Q: The target is a cytochrome c from Bdellovibrionota, possibly one domain of it: MKLFKTAIFMLLLAFSVYASESSPTLKSVMKGLGDSVDELNRGIFYEDFKVIETAAHKIANHPKPKTQLPIVVKTLKERMAKFKSFDSKVHDSAAEIVELARKQDLNSIMEKHTVIMNNCVACHTQFRSEISQALSSFSKNTKAK

The starting design is an 87-residue minibinder: SEAEEELEEKLEEAIEQFQNGEIDEDTAIMKLMIAFAEYAEESGQPEEYIEELMDEFIDEAEEYGVNREDIEEYFDIYKDFMEGWEN

Structure prediction before any mutation:
Amino acid sequence: MKLFKTAIFMLLLAFSVYASESSPTLKSVMKGLGDSVDELNRGIFYEDFKVIETAAHKIANHPKPKTQLPIVVKTLKERMAKFKSFDSKVHDSAAEIVELARKQDLNSIMEKHTVIMNNCVACHTQFRSEISQALSSFSKNTKAK
Amino acid sequence: SEAEEELEEKLEEAIEQFQNGEIDEDTAIMKLMIAFAEYAEESGQPEEYIEELMDEFIDEAEEYGVNREDIEEYFDIYKDFMEGWEN
């Protein structure tokens, strides 16, 4: 325990109170992504490039579930590389849609939308049930105490 | 200082539970990572500082029977994923 005391001492020298909001849950992140994809679909159907741009920006900049991520890491271990690959493809494709919406290039937007949807489905098919079960088990154990 | 107290308490609890056989090593490492992630949010400390704390704690955790390669692997996986989000 000497290391903990050393670390705490170093922290006392860096006084700064930056109240940060709690990390969102993975469930709330996925709900927000779902809402943004629904908005993107609506923008595409009505050819509303401002809605497309806004929705794509939200997808590309979705929040991180930083304090639940260790549960996912423990559950997936080496498979985290595949999980990251799906997330990165969604992020990168959404960022491209933002630029394509400014150019009003609907056909290219549809190509990237397909990449987004394919990677959402791939991730859910491979990982959703397992991750949801792990998160639920952790929450039950915490509350049972 | 409240954030530091919570960090210390959670780290000690995870190690104690591991030594008592209440949780396995994978679960213990997961709890250590959660404690550091919560500390990072609450304290607002820069990532480099959090990484130094993690490194110092890994040395101590090894003394209590947590395998160094296992804990480093989990932390590396977490950090690699988080780096992808910083771009």

Where do they meet?

A: Binder helices 2 and 4 lie against a mostly helical target stretch from K64 to H91, together with F138. There, hydrophobic L69, P70, I71, V73, M80 and F83 sit among lysines. All structures here are predictions, and every outcome is computed from their interfaces rather than measured.

Q: What does the binder mutation F81R do?

A: Predicted affinity falls sharply, and the model cannot place the binder reliably. F81 rests against target L69, M80, F83 and K84, so arginine probably brings an unwelcome charge into a greasy patch beside a lysine.

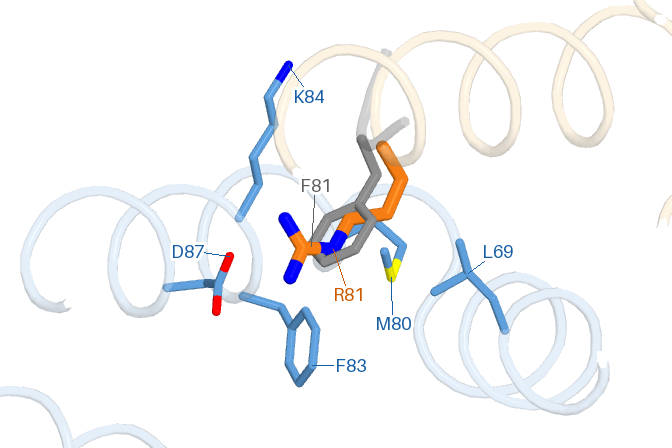
F81R near target L69, M80, F83 and K84, with the old side chain gray, the new one orange and target residues blue. Dashes in these pictures mark polar contacts in a single prediction; some don't hold up in repeat predictions, and the text doesn't count them.

Q: And F81M?

A: It ranks better and becomes the incumbent. Methionine keeps the ring's partners and adds target D87, while binder W85 reaches target L69. A flexible hydrophobic chain may fit this patch more closely than a rigid ring.

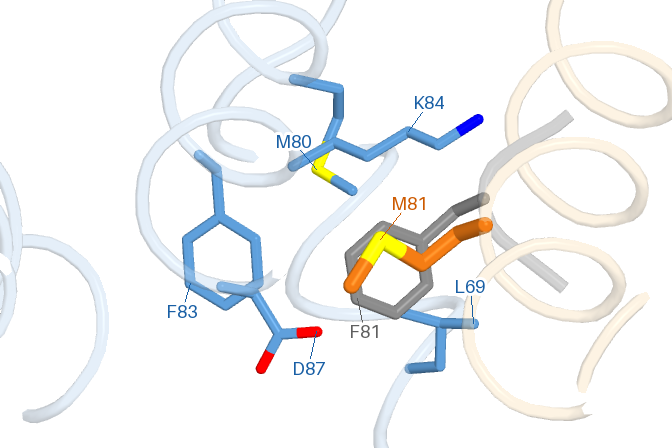
F81M beside target L69, M80, F83, K84 and D87.

Q: What about E4Y, I34F and E41R together?

A: The variant comes out far behind in the prediction, with no trustworthy placement. In the incumbent, E4 touches target L12, I34 meets target P70, I71 and F138, and E41 hydrogen-bonds to target S23's backbone. A ring at 34 could crowd its neighbours, but no mutation is isolated.

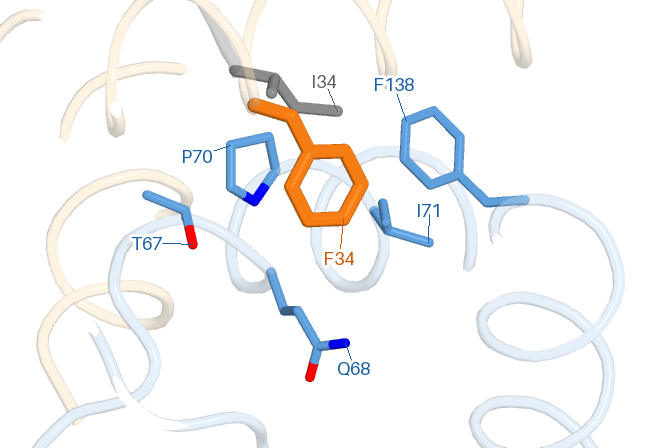
I34F near target P70, I71 and F138, overlaid on the earlier pose.

Q: How does A37E fare?

A: It ranks worse. Alanine touches target T67, and glutamate also reaches K66, though without a salt bridge. Binder E38 loses target T67, and binder Y78 its hydrogen bond to target K66's backbone, suggesting there is little spare room.

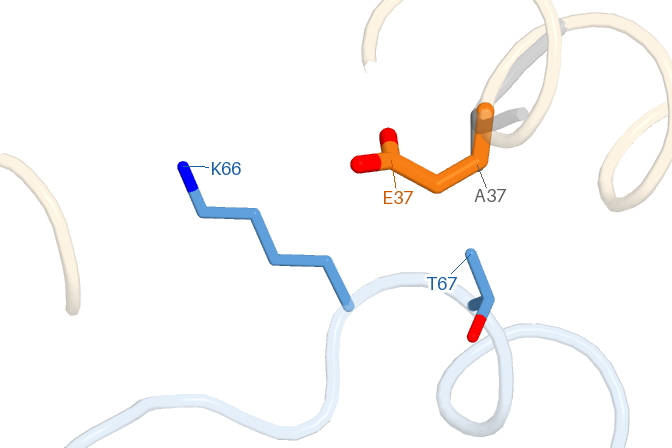
A37E beside target K66 and T67.

Q: And M33F with I34A and S43V?

A: Binding is far less likely by the model, which finds no dependable arrangement. M33 and I34 flank target P70, reaching V73 and I71 respectively, while S43 only grazes target V17. Enlarging one hydrophobic side chain and shrinking the next may spoil that fit.

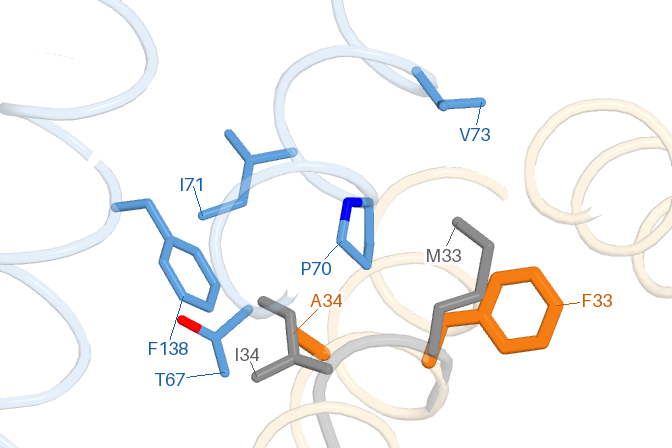
M33F and I34A near target P70, I71, V73 and F138.

Q: What follows from I15V, Q19E and Y74F?

A: Predicted affinity is about level, so the incumbent stays. Position 15 trades target M1 for F4, and 19 loses a faint contact. Phenylalanine at 74 keeps target V73 and K74 and swaps K77 for P70, so the hydroxyl seems dispensable here.

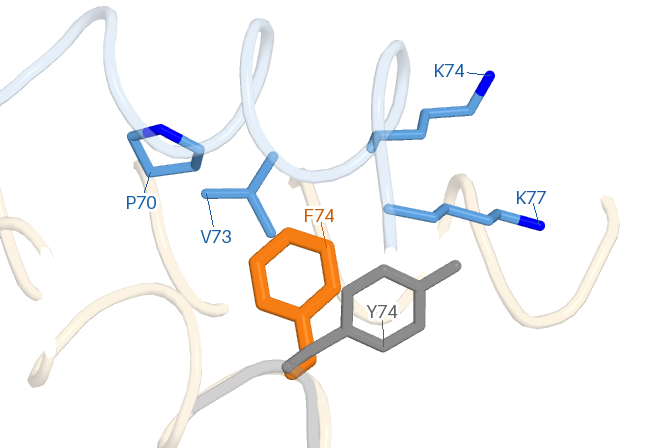
Y74F among target P70, V73, K74 and K77.

Q: What about Y39F and D80L?

A: Predicted affinity falls. Position 39 has no lasting target contact either way. Leucine at 80 still touches target K84 but loses aspartate's salt bridge and a backbone hydrogen bond, the likelier cause.

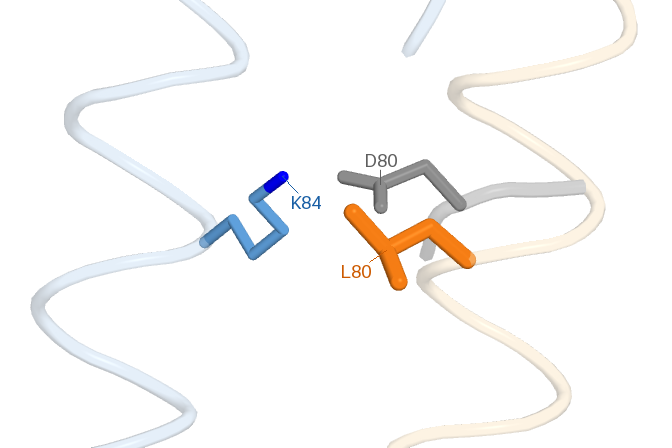
D80L beside target K84.

Q: And S1Y with E56K?

A: The pair ranks worse. Neither position holds onto the target before or after, so contacts leave this unexplained.

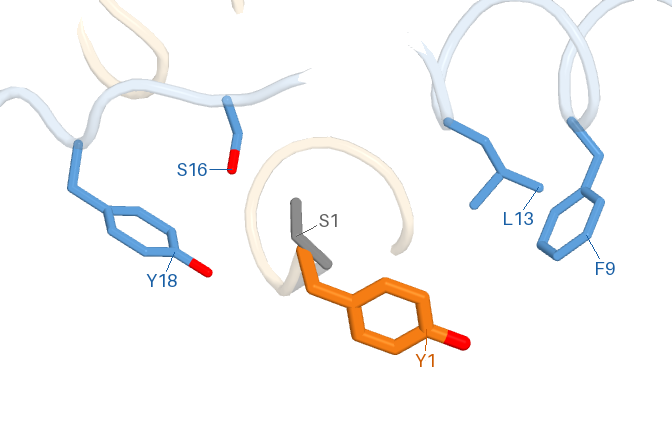
S1Y with target F9, L13, S16 and Y18.

Q: What does E25Q do?

A: The ranking hardly moves, and the incumbent remains. Neither side chain engages the target, so removing this charge seems to matter little.

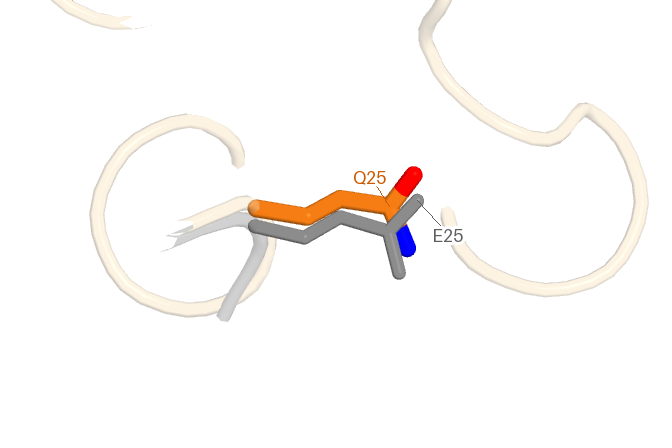
E25Q, with no target residue near enough to draw.

Q: How about I34M and Y64A?

A: This variant comes out ahead in the prediction and becomes the incumbent. M34 keeps target P70, I71 and F138, while A64 gives up tyrosine's contacts with target M1 and L3. Binder Y78 loses its hydrogen bond to target K66. Unbranched methionine may settle more comfortably, but either mutation could be responsible.

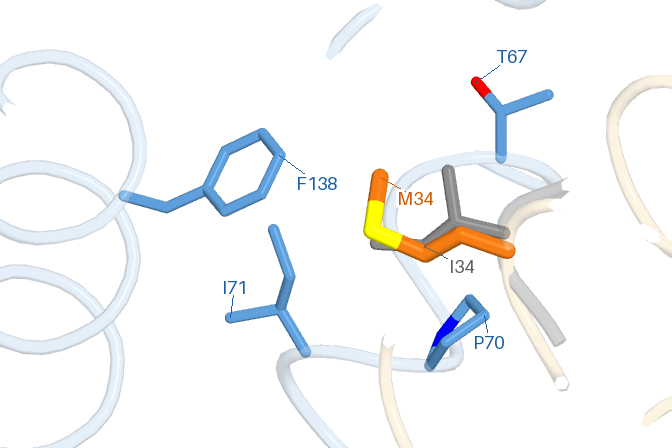
I34M beside target T67, P70, I71 and F138.

Q: And E41D, M81L and M82R?

A: They rank far worse, although D41 adds hydrogen bonds around target E21 and S23. L81 loses target D87, and R82 gives up target L69 while placing a positive charge near K66. Binder W85 also loses target K66 and L69. Repulsion and poorer packing plausibly outweigh the polar gains.

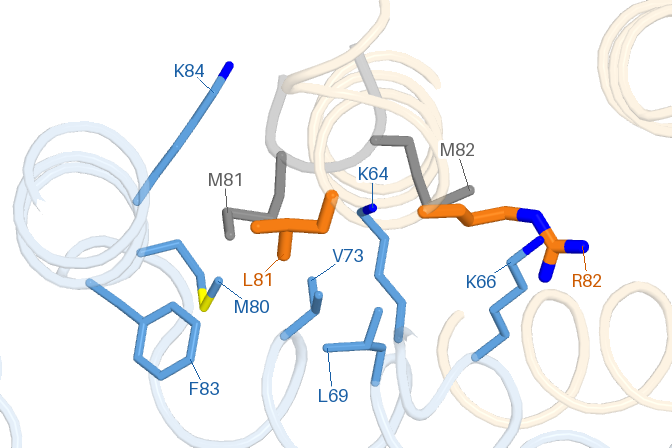
M81L and M82R near target K66, L69, M80, F83 and K84.

Q: What happens with M30F, E38D and E41H?

A: Predicted affinity drops steeply, and the binder's placement becomes uncertain. M30 nestles among target P70, I71, K74 and F138, where a ring may not fit. E38 and E41 touch target T67 and S23 respectively, so their replacements could matter too.

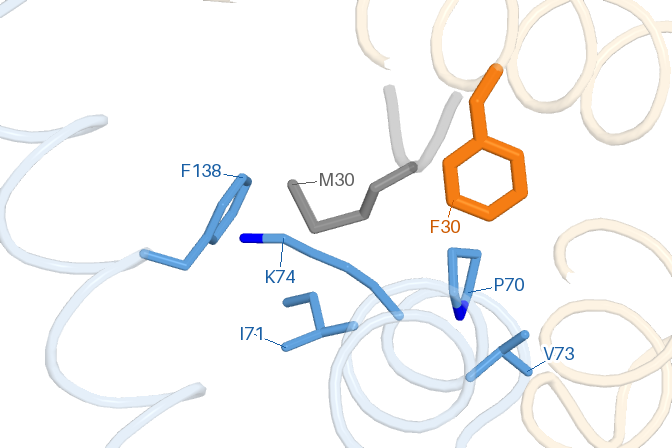
M30F near target P70, I71, K74 and F138, overlaid on the earlier pose.

Q: And E13K, M33L and E41Y?

A: The variant is much less likely to bind, by the model. Position 13 stays clear of the target. L33 keeps target P70 but loses V73, while Y41 trades a backbone hydrogen bond with target S20 for contact with S22 and K66. The binder shifts, perhaps through shorter reach at 33 or bulk at 41.

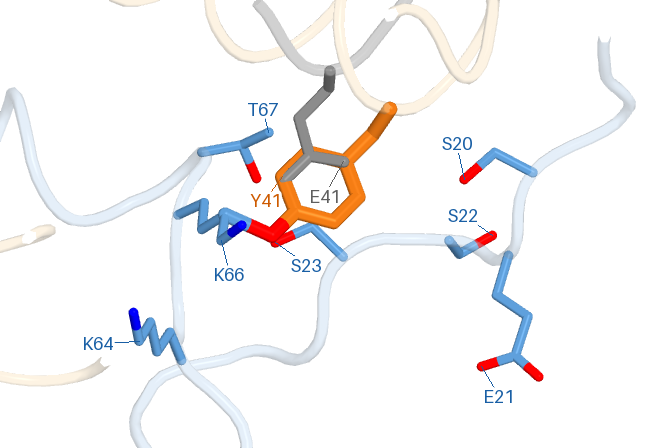
E41Y near target S20, S22, S23 and K66.

Q: What about A37L with E47K?

A: It ranks far worse. Position 47 makes no lasting contact, whereas leucine extends beyond target T67 to K66 and P70. As with glutamate, crowding at 37 is plausible, though E47K may contribute.

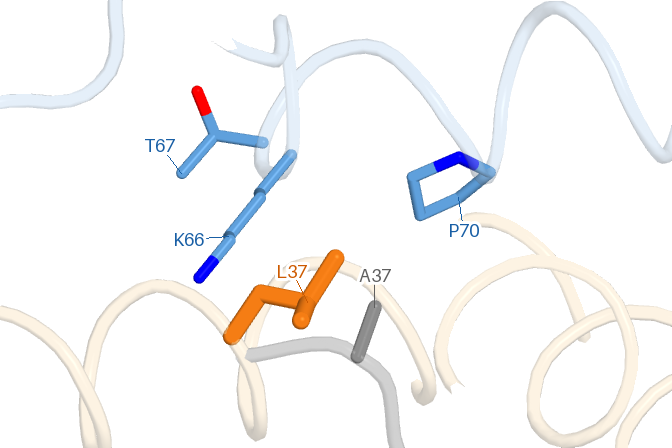
A37L beside target K66, T67 and P70.

Q: How does T27D fare?

A: It comes out behind in the prediction. Threonine's hydrogen bond to target K74 becomes a salt bridge, and the binder shifts. The new charge pair may not repay that rearrangement.

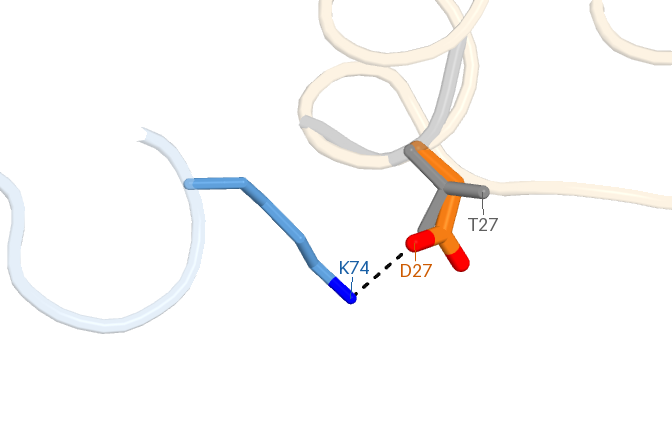
T27D beside target K74, with the old binder overlaid on the new pose.

Q: And S43A, Y74F and Y78F?

A: Predicted affinity falls a long way, with no reliable docking. S43 only brushes target V17, and Y74F appears in an earlier neutral variant, so suspicion falls on Y78, which lies against target L69 and P70. Its hydroxyl has no target hydrogen bond in the incumbent, however, so the cause is unclear.

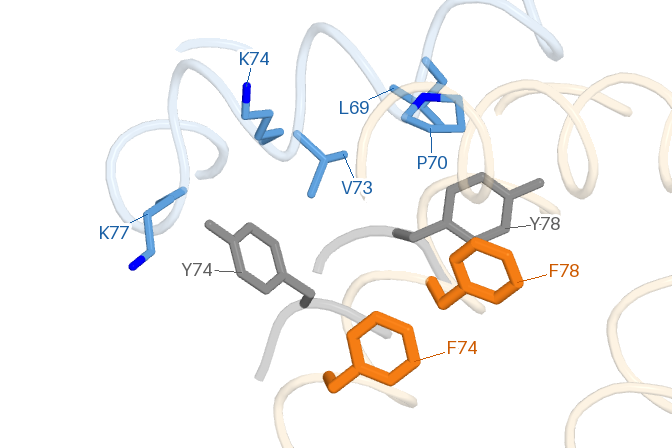
Y74F and Y78F near target L69, P70, V73, K74 and K77, overlaid on the earlier pose.

Q: What about K31L, E73K and G84S?

A: Predicted affinity rises, making this the incumbent. L31 just brushes target F138. K73 turns a like-charge encounter with target E78 into a salt bridge. S84 sits against target K84 and hydrogen-bonds to S88, and binder D26 pairs with target K77. These polar gains plausibly help, though their shares are unknown.

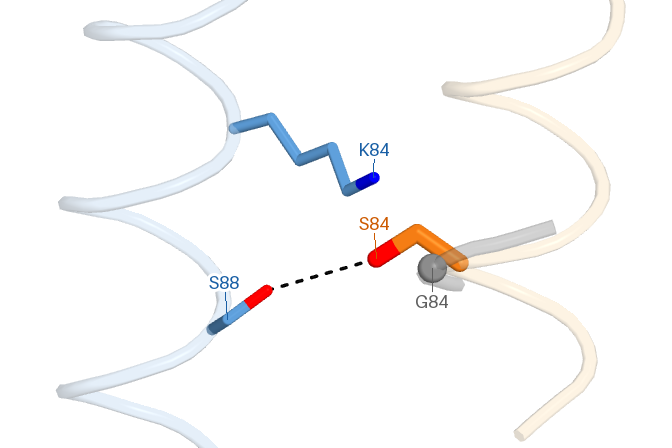
G84S beside target K84 and S88.

Q: And E8V?

A: It ranks about the same and is not kept. Valine touches target I8, which glutamate does not, and binder I15, L53 and F57 gain contacts with target F4 or L11. Extra packing near the target's N-terminus apparently adds little.

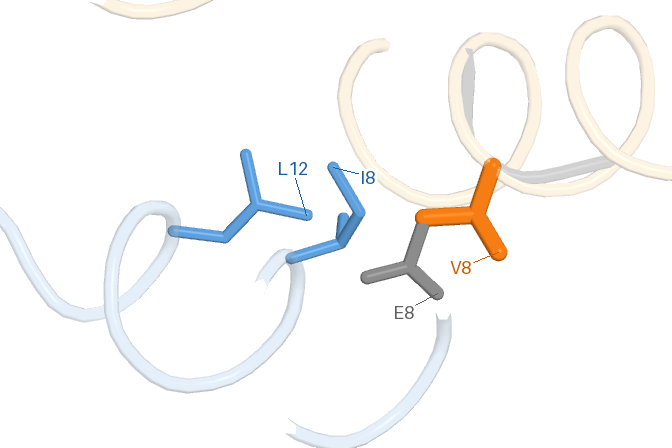
E8V near target I8 and L12, with the old binder overlaid on the new pose.

Q: Which design is best overall?

A: The one carrying K31L, I34M, Y64A, E73K, F81M and G84S. It ranks far better than the start, with a confidently predicted interface: SEAEEELEEKLEEAIEQFQNGEIDEDTAIMLLMMAFAEYAEESGQPEEYIEELMDEFIDEAEEAGVNREDIEKYFDIYKDMMESWEN

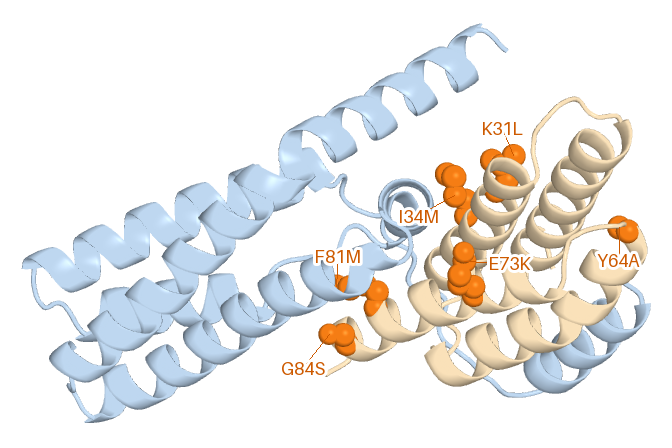
The final complex, target pale blue and binder pale orange, with side chains changed from the start as orange spheres.

Q: What does this target want from a binder?

A: The predictions favor flexible hydrophobic side chains at the centre. Binder M30, M33 and M34 surround target P70, between them reaching I71, V73 and F138. Binder M81 covers target L69, M80 and F83, supported by I77, Y78, M82 and W85. Only the preference at 81 is shown by single mutations. Binder position 37 seems best kept small, and 74 appears to accept tyrosine or phenylalanine.

Around the rim, the favored design pairs binder D26 and D80 with target K77 and K84, binder K73 with target E78, and binder S84 with target S88.

The predictions argue against arginine at binder position 81, glutamate at 37 and aspartate at 27. Less certainly, since other mutations accompany them, they disfavor rings at 30, 33 or 34, arginine at 82 and losing the acid at 80. An added contact or salt bridge does not by itself raise predicted affinity.